# Nanobody substitutions against a Microbacterium DUF1653 protein

The target was a DUF1653 domain-containing protein from Microbacterium.

Target sequence: MGLPSGAQGGSHRRREDNMDRVIDPRFESRQVTDDEWLIVDHRYGPNDLRGTVACVYRVEDGVVDVVWLRDLPLAGCYQTVFDVLEDIRRFYVHEEHKHLHAV

Starting nanobody, numbered sequentially: QVQLVESGGGLVQAGGSLRLSCAASGNIFDVSLVGWYRQTPGSQRELVATIIINAPRAAGNTNYVDSVKGRFTISGDNAKNTVYLQMSSLKPEDTAVYYCNLLARLPGEPDAGDYWGQGTQVTVSS

Here is the predicted structure of the unmutated complex.
């Protein structure tokens, strides 16, 4: 990791528990109605539709369905939109690792 | 391969209406995200409205930027592989070239196929 300006001795800082929030917000759930969310990928600009990963719909309490805009090997149904977002994050961490080691 | 053709632009008085069409020549069998954008000379393209087509759930598949809510309606006709933008209560500031963008989910690919039309001019006179 490139350390922030003013980093010291591996400069990780004043109990760097909050660094993960700054580093990890590639993916965001954006609520569009009471029952709908878009999952967006911030590696794309705000007006670039390629950043839309999924649309998530509440079907009933504790059940959301996912319409995937990317062909990901992930479930179509979850308990919450947060669970969808977490599964996307886990997938892309794993995919990033494979990319770094690909021939 | 998918090609997109926009049509329906033209000159209209303020307060008038137009319907833009984005027709896909090719087979779109899977979930796709379609957006209408607009652009004036010297500015970046601005997203206007989106729709998800070929999805199992139709409700909540549309989104609009605030400046067009209540005036523009995006819709799809899957039998014709066409997406429409119905524009009502048009204002001079809606004058722009309108483009459609289609992002088609491709089996086995994490990234969608990305297709653009050539644009159609809309001119709203005062």
């Amino acid at each position: 990791m490139g350390l922030p300006s003013g980093a010291q001795g591996g400069s990780h800082r004043r109990r760097e528990d909050n660094m993960d929030r700054v580093i990890d917000p590639r993916f965001e759930s954006r609520q569009v109605t009471d029952d709908e969310w878009l999952i967006v990928d911030h590696r794309y600009g705000p007006n670039d539709l390629r950043g839309t990963v999924a649309c998530v719909y509440r079907v009933e309490d504790g059940v959301v369905d996912v319409v995937w805009l990317r062909d990901l090997p992930l479930a179509g149904c979850y308990q919450t939109v947060f669970d969808v977002l977490e599964d996307i994050r886990r997938f892309y961490v794993h995919e990033e690792h494979k990319h770094l080691h690909a021939v | 391969q998918v090609q997109l053709v926009e049509s329906g632009g033209g000159l209209v008085q303020a307060g008038g209406s137009l319907r833009l069409s984005c027709a896909a020549s090719g087979n779109i069998f899977d979930v796709s995200l379609v957006g209408w954008y607009r652009q004036t000379p010297g500015s970046q393209r601005e997203l206007v409205a989106t729709i998800i087509i070929n999805a199992p759930r139709a409700a909540g598949n549309t989104n609009y930027v605030d400046s067009v809510k209540g005036r523009f309606t995006i819709s799809g006709d899957n039998a014709k592989n066409t997406v429409y933008l119905q524009m009502s209560s048009l204002k001079p500031e809606d004058t722009a070239v309108y483009y459609c963008n289609l992002l088609a989910r491709l089996p086995g690919e994490p990234d969608a196929g990305d297709y653009w039309g050539q644009g159609t001019q809309v001119t709203v006179s005062s």

Every structure and effect on binding here is a computational prediction, not a measurement.

## CDR3 and CDR2 contacts

Arg105Lys with Pro107Val was predicted to reduce affinity sharply relative to the parent, meaning the best design so far. Arg105, in CDR3, had hydrogen-bonded to the target's Trp68 backbone and packed against its Leu69, Arg70 and Asp71. Lysine kept only the Leu69 contact, while Val107 lost proline's faint touch on Asp71. Losing either arginine's broad guanidinium group or proline's rigidity could have unsettled the loop.

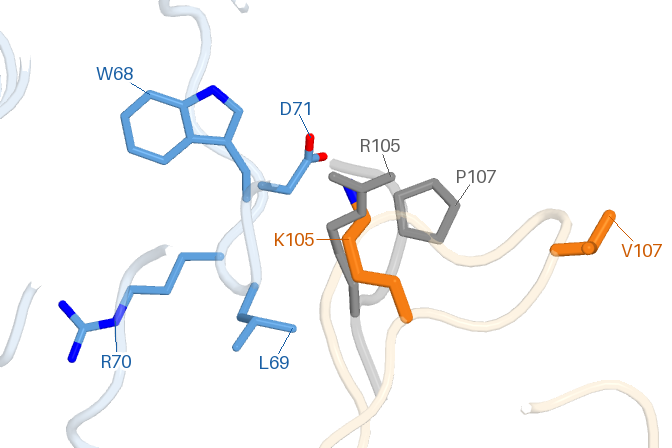
Arg105Lys and Pro107Val with target Trp68, Leu69, Arg70 and Asp71; old side chains are gray, new ones orange and target residues blue. Dashes in these pictures mark polar contacts in a single prediction; the description keeps to bonds found in a majority of the models.

Next came Arg57Leu, Pro107Tyr and Asp111Ile. The computed verdict was a large loss, with no reliable pose. Arg57, in CDR2, had packed on the target's Tyr57 and formed a salt bridge with its Asp65, which leucine cannot do. The two CDR3 positions had only grazed the target, though changing them could have reshaped their loop.

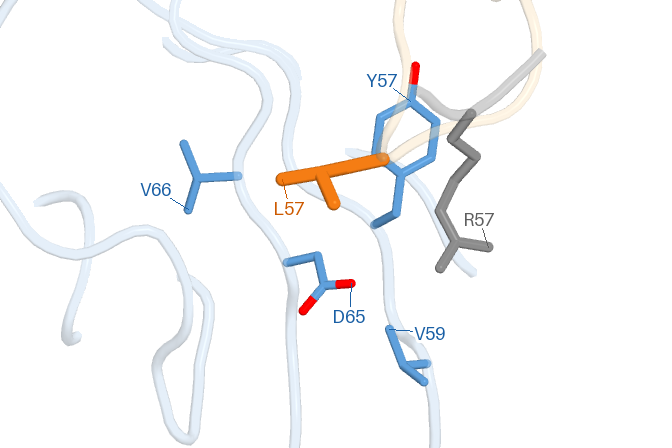
Arg57Leu overlaid on the parent's pose, with target Tyr57, Val59, Asp65 and Val66.

## CDR1 beside target Leu49 and Leu69

The Leu33Phe variant was modelled to bind far less tightly than the parent. The binder's Leu33 had nestled against target Leu49, Thr52 and Leu69, but with phenylalanine no convincing complex emerged. Both residues are hydrophobic, so the rigid ring was probably the wrong size or shape.

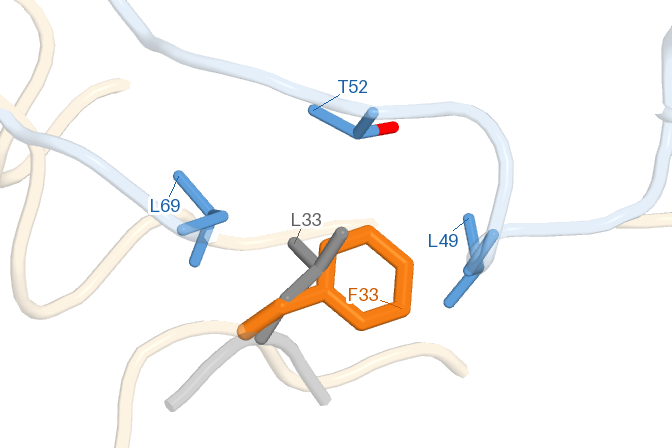
Leu33Phe overlaid on the parent's pose, with target Leu49, Thr52 and Leu69.

With Ser32Arg in place, the binder fell far below the parent in predicted binding and could not be docked with confidence. Ser32 had only brushed target Leu69. A long, charged side chain may fit poorly beside that leucine, or may have disturbed CDR1 itself.

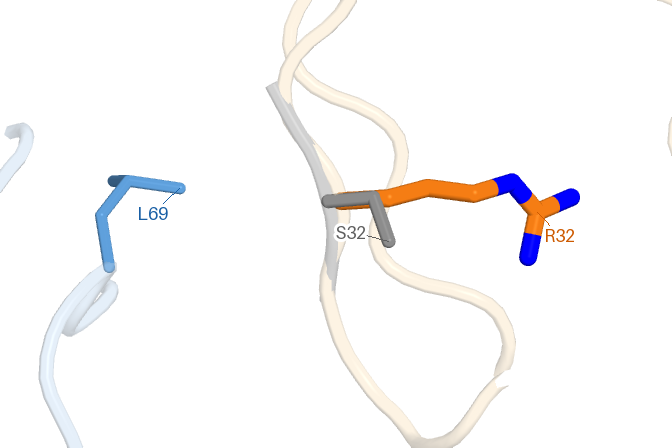
Ser32Arg overlaid on the parent's pose, with target Leu69.

Val31Ala was predicted to enhance affinity, and this variant became the parent. Valine had packed on target Val67, whereas alanine lightly touched Val67, Trp68 and Leu69. Around target Leu49, the binder's Asn101 gained a contact, while its Tyr37, Leu47 and Thr50 each lost one. The contacts alone do not explain the gain, but a smaller residue may have let the binder settle more comfortably.

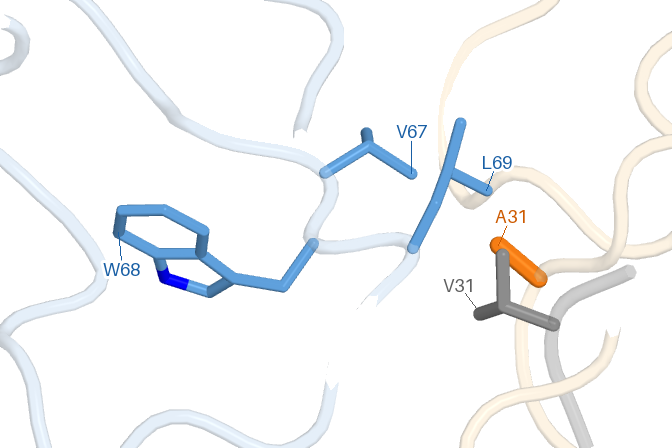
Val31Ala with target Val67, Trp68 and Leu69.

Ser32Phe, Leu33Pro and Leu103Tyr together were judged a large predicted loss, and the pose became uncertain. The binder's Leu33 and Leu103 had both packed on Leu49 in a target helix, and Ser32 had skimmed target Leu69. Proline constrains the backbone and the two aromatic rings add bulk, so any of the three could have spoiled the fit.

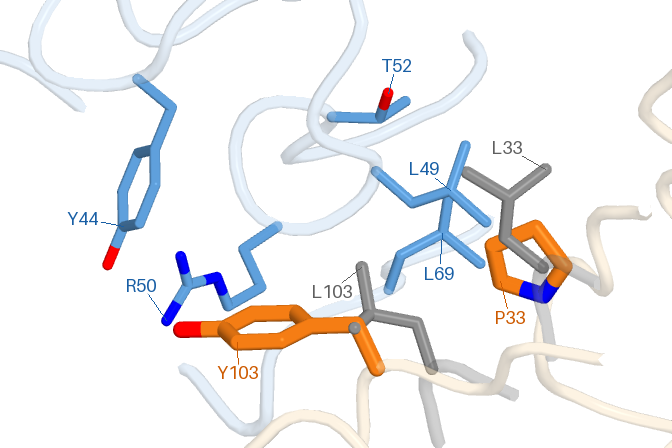
Leu103Tyr and Leu33Pro overlaid on the parent's pose, with target Tyr44, Leu49, Arg50, Thr52 and Leu69.

## Around target Arg70 and Tyr57

The variant carrying Arg57His, Pro110Gly and Ala112Arg was expected to bind much less tightly than the parent. No dependable pose was found. Arg57 had rested on target Tyr57, while Pro110 had packed on target Phe91 and made a backbone hydrogen bond to target Tyr92. Glycine may have loosened CDR3, and Arg112 would have brought positive charge close to target Arg70.

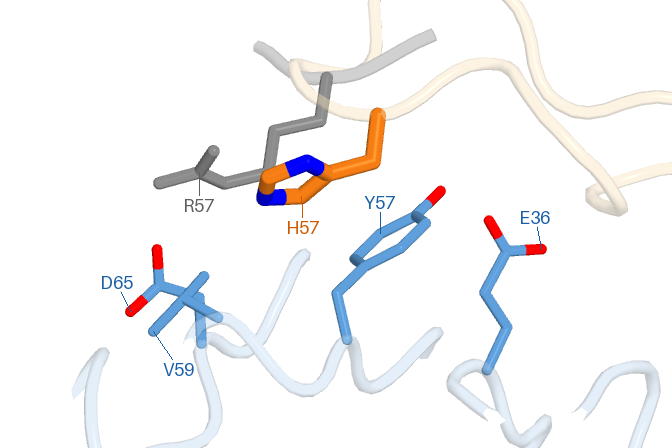
Arg57His with target Glu36, Tyr57, Val59 and Asp65.

With Ser32Ala, Pro56Leu and Asp111Gln, the binder was computed to underperform the parent by a wide margin, again without a trustworthy pose. Ser32 had grazed target Leu69, Pro56 had packed on target Val67, and Asp111 had formed a salt bridge with target Arg70. Neutral glutamine cannot keep that charge pair, although its share of the loss is unknown.

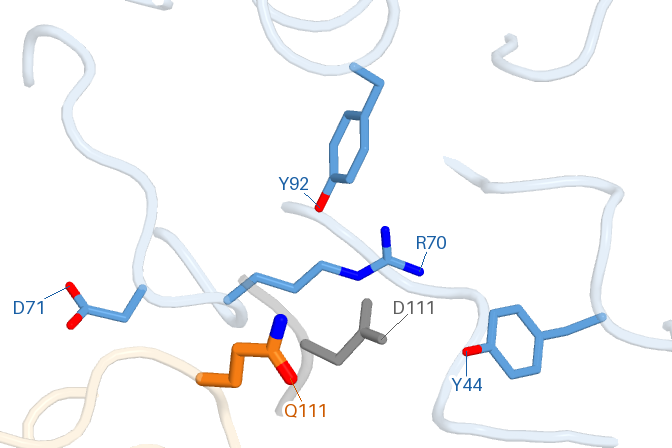
Asp111Gln overlaid on the parent's pose, with target Tyr44, Arg70, Asp71 and Tyr92.

Leu33Ile, Ala112Phe and Asp114Leu were together predicted to improve affinity, and all three were carried forward. Ile33 added target Leu69 to the existing contacts with Leu49 and Thr52. Phe112 packed across target Leu69, Arg70 and Asp71, where alanine had scarcely reached. Leu114 gave up a salt bridge to target Arg50 but packed on both that residue and Leu49.

The pose shifted, costing the binder's Gly108 its hydrogen bond to target Asp71 and bringing its Asp111 near that same negative charge. The added hydrophobic packing plausibly outweighed these costs, though no single substitution can be credited.

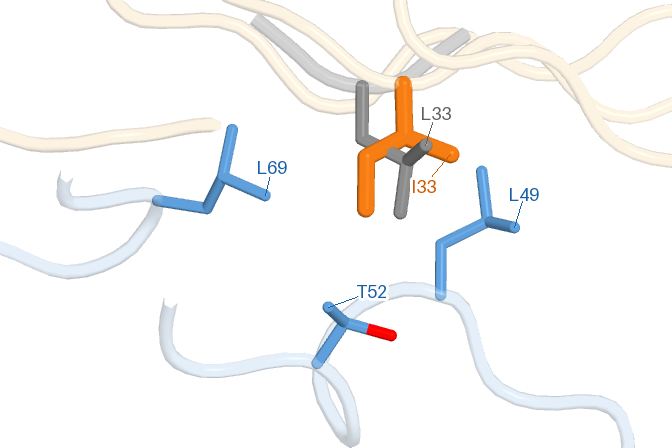
Leu33Ile with target Leu49, Thr52 and Leu69.

The computed verdict on Ile52Thr with Phe112Ile was a large loss, with no credible complex. The binder's Ile52 had packed on Cys55 in a target strand, and Phe112 had covered target Leu69 through Asp71. Threonine is smaller and more polar than isoleucine, and isoleucine lacks phenylalanine's flat face, so both patches may have suffered.

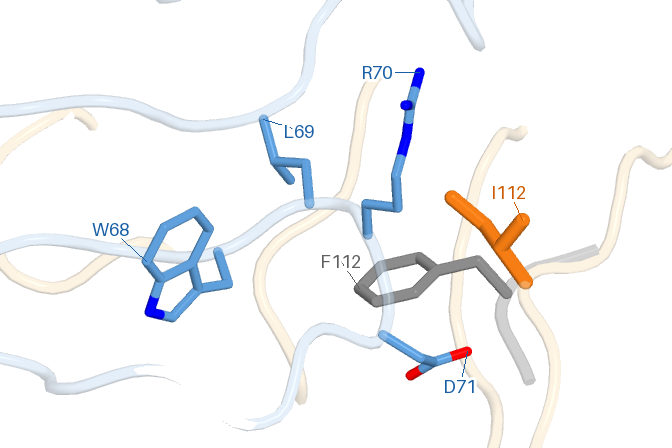
Phe112Ile overlaid on the parent's pose, with target Trp68, Leu69, Arg70 and Asp71.

The variant with Pro56Tyr, Arg57Pro and Leu103Ala was modelled to bind less tightly than the parent. Tyr56 kept proline's contacts with target Tyr57 and Val67, and Ala103 still met target Leu49 and Arg50, presumably over less surface. Pro57, however, lost arginine's packing on target Glu36 and Tyr57 and its hydrogen bond to the target's Arg58 backbone. The pose moved, and new contacts elsewhere apparently did not compensate.

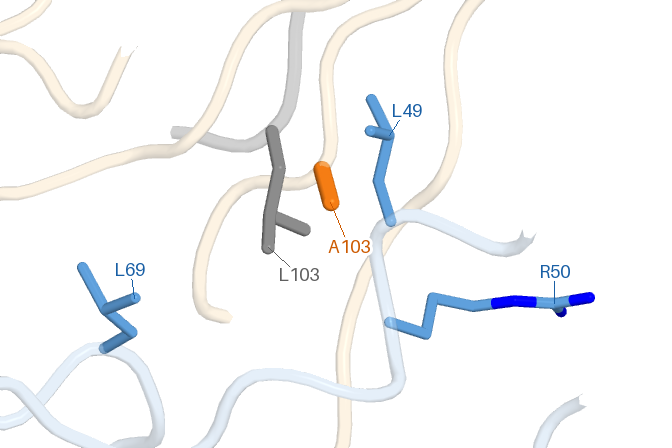
Leu103Ala with target Leu49, Arg50 and Leu69.

With Phe29Gly and Phe112Tyr, the binder lagged far behind the parent in predicted binding. Position 29, in CDR1, had no stable target contact before or after. Tyr112 kept the packing on target Leu69 and Arg70, lost that on Asp71, and hydrogen-bonded to the target's Trp68 backbone. This modest exchange does not explain so large a drop.

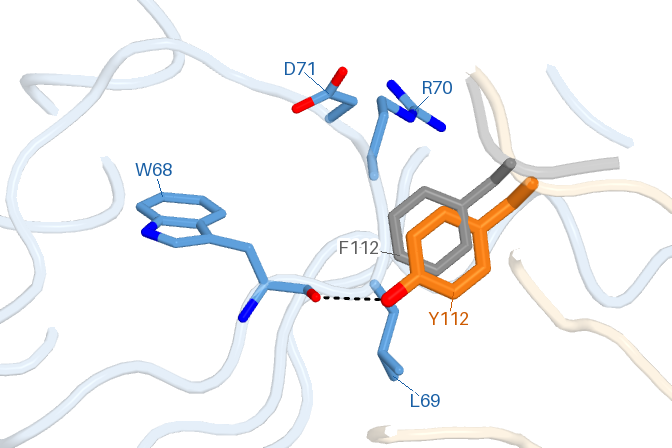
Phe112Tyr with target Trp68, Leu69, Arg70 and Asp71.

Phe29Gly with Asn54Val was predicted to enhance affinity, giving a new parent. Gly29 again made no lasting contact. In CDR2, Asn54 had not engaged the target steadily, but valine packed on target Tyr57 and Val67, taking over from the binder's Pro56. Phe112 also gained contact with target Trp68. A compact hydrophobic residue suits these strand side chains and is the likelier source of the gain, though it was not tested alone.

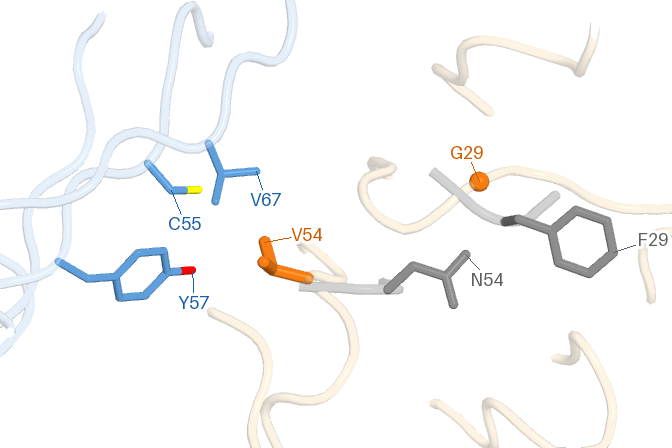
Asn54Val and Phe29Gly with target Cys55, Tyr57 and Val67.

## The target's Leu49 helix and Leu69 loop

Gly35Leu with Thr50Val received a verdict of large predicted loss, and no pose held up. Both binder positions had lightly touched target Leu49. Valine is about the size of threonine, but leucine adds a whole side chain where glycine had none, making crowding at position 35 a reasonable suspicion.

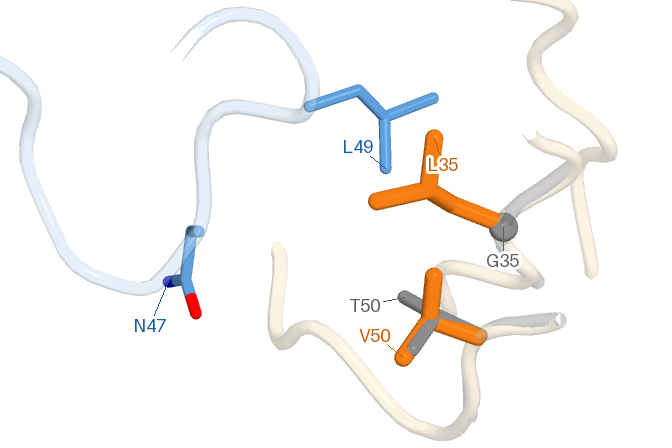
Thr50Val and Gly35Leu overlaid on the parent's pose, with target Asn47 and Leu49.

The variant combining Ile33Met, Arg105Lys and Phe112Tyr was expected to bind about as tightly as the parent, which was retained. Flexible Met33 kept isoleucine's contacts with target Leu49, Thr52 and Leu69, and Lys105 preserved the salt bridge to target Asp71. Tyr112 exchanged packing on target Trp68 for a hydrogen bond to its backbone. Arg105Lys and Phe112Tyr had each appeared in a large predicted loss, so their effects seem to depend on the surrounding sequence.

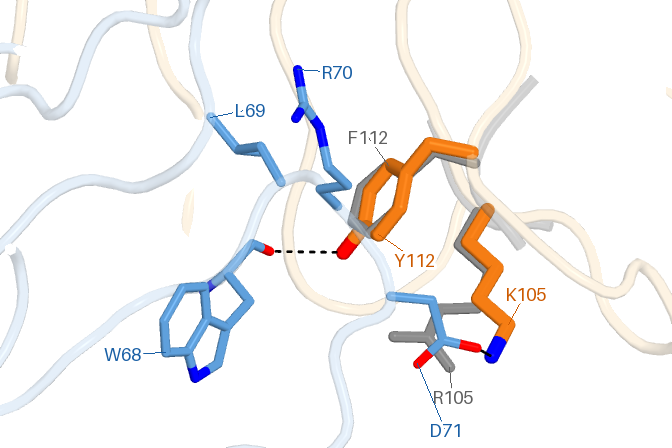
Phe112Tyr and Arg105Lys with target Trp68, Leu69, Arg70 and Asp71.

With Phe112Leu alone, the binder was computed to fall well short of the parent and had no reliable pose. Phenylalanine had spanned target Trp68, Leu69 and Arg70. Leucine is also hydrophobic, so this result suggests that the ring's breadth mattered in this pose.

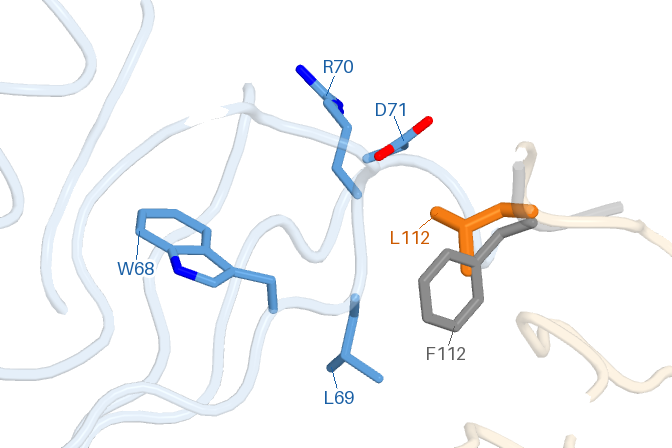
Phe112Leu overlaid on the parent's pose, with target Trp68, Leu69, Arg70 and Asp71.

Ile52Pro with Leu103Asp was predicted to reduce affinity greatly, leaving the placement uncertain. Ile52 had packed on target Leu38, and Leu103 on target Leu49 and Arg50. Aspartate might pair with Arg50, but would probably bury a charge against Leu49, while proline could distort the CDR2 backbone.

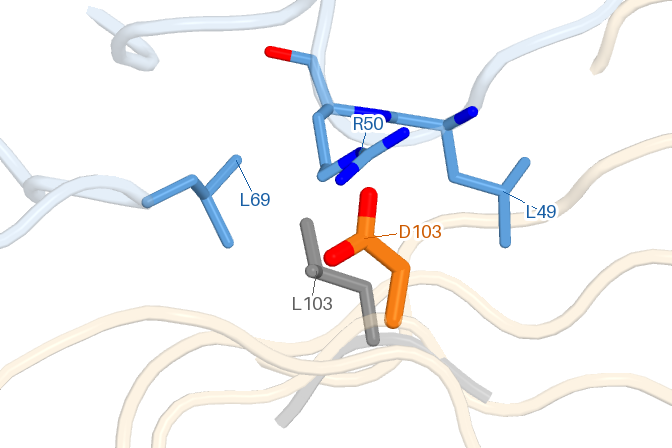
Leu103Asp overlaid on the parent's pose, with target Leu49, Arg50 and Leu69.

## What the predictions favor

The best design carried Phe29Gly, Val31Ala, Leu33Ile, Asn54Val, Ala112Phe and Asp114Leu. It was predicted to bind far better than the starting nanobody, with a confidently modelled interface.

Final sequence: QVQLVESGGGLVQAGGSLRLSCAASGNIGDASIVGWYRQTPGSQRELVATIIIVAPRAAGNTNYVDSVKGRFTISGDNAKNTVYLQMSSLKPEDTAVYYCNLLARLPGEPDFGLYWGQGTQVTVSS

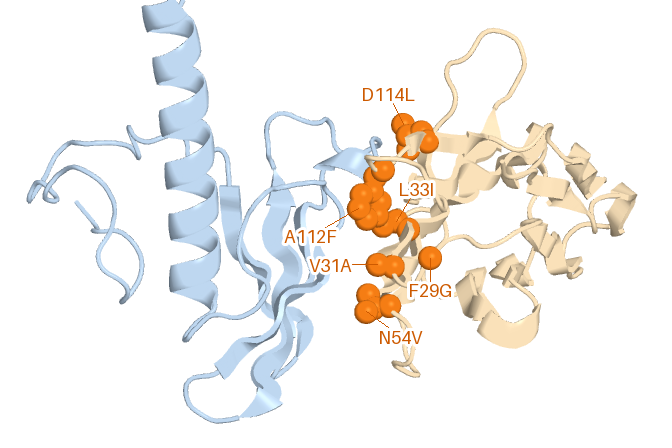
The final complex, with the target pale blue, the binder pale orange and side chains that differ from the start as orange spheres.

The predictions favor hydrophobic packing on three target patches. The helix at Leu49 and Arg50 suits aliphatic side chains, supplied by the binder's Ile33, Leu103 and Leu114. The target's Trp68 through Arg70 suits an aromatic ring at binder position 112. The target's strands suit compact hydrophobic residues, with binder Val54 on Tyr57 and Val67, and binder Ile52 on Leu38.

Around these patches, the models favor a small residue at binder position 31, a positive charge at 105 facing target Asp71, and framework Tyr37 hydrogen-bonding to the target's Asn47 backbone. Binder Arg57 also seems worth keeping against target Tyr57, although it was never changed alone.

The clearest things to avoid are arginine at binder position 32, phenylalanine at 33 and leucine at 112, each a large predicted loss by itself. New prolines at the interface, bulk at 35 and charge at 103 also look unfavorable, but that evidence comes only from combined substitutions.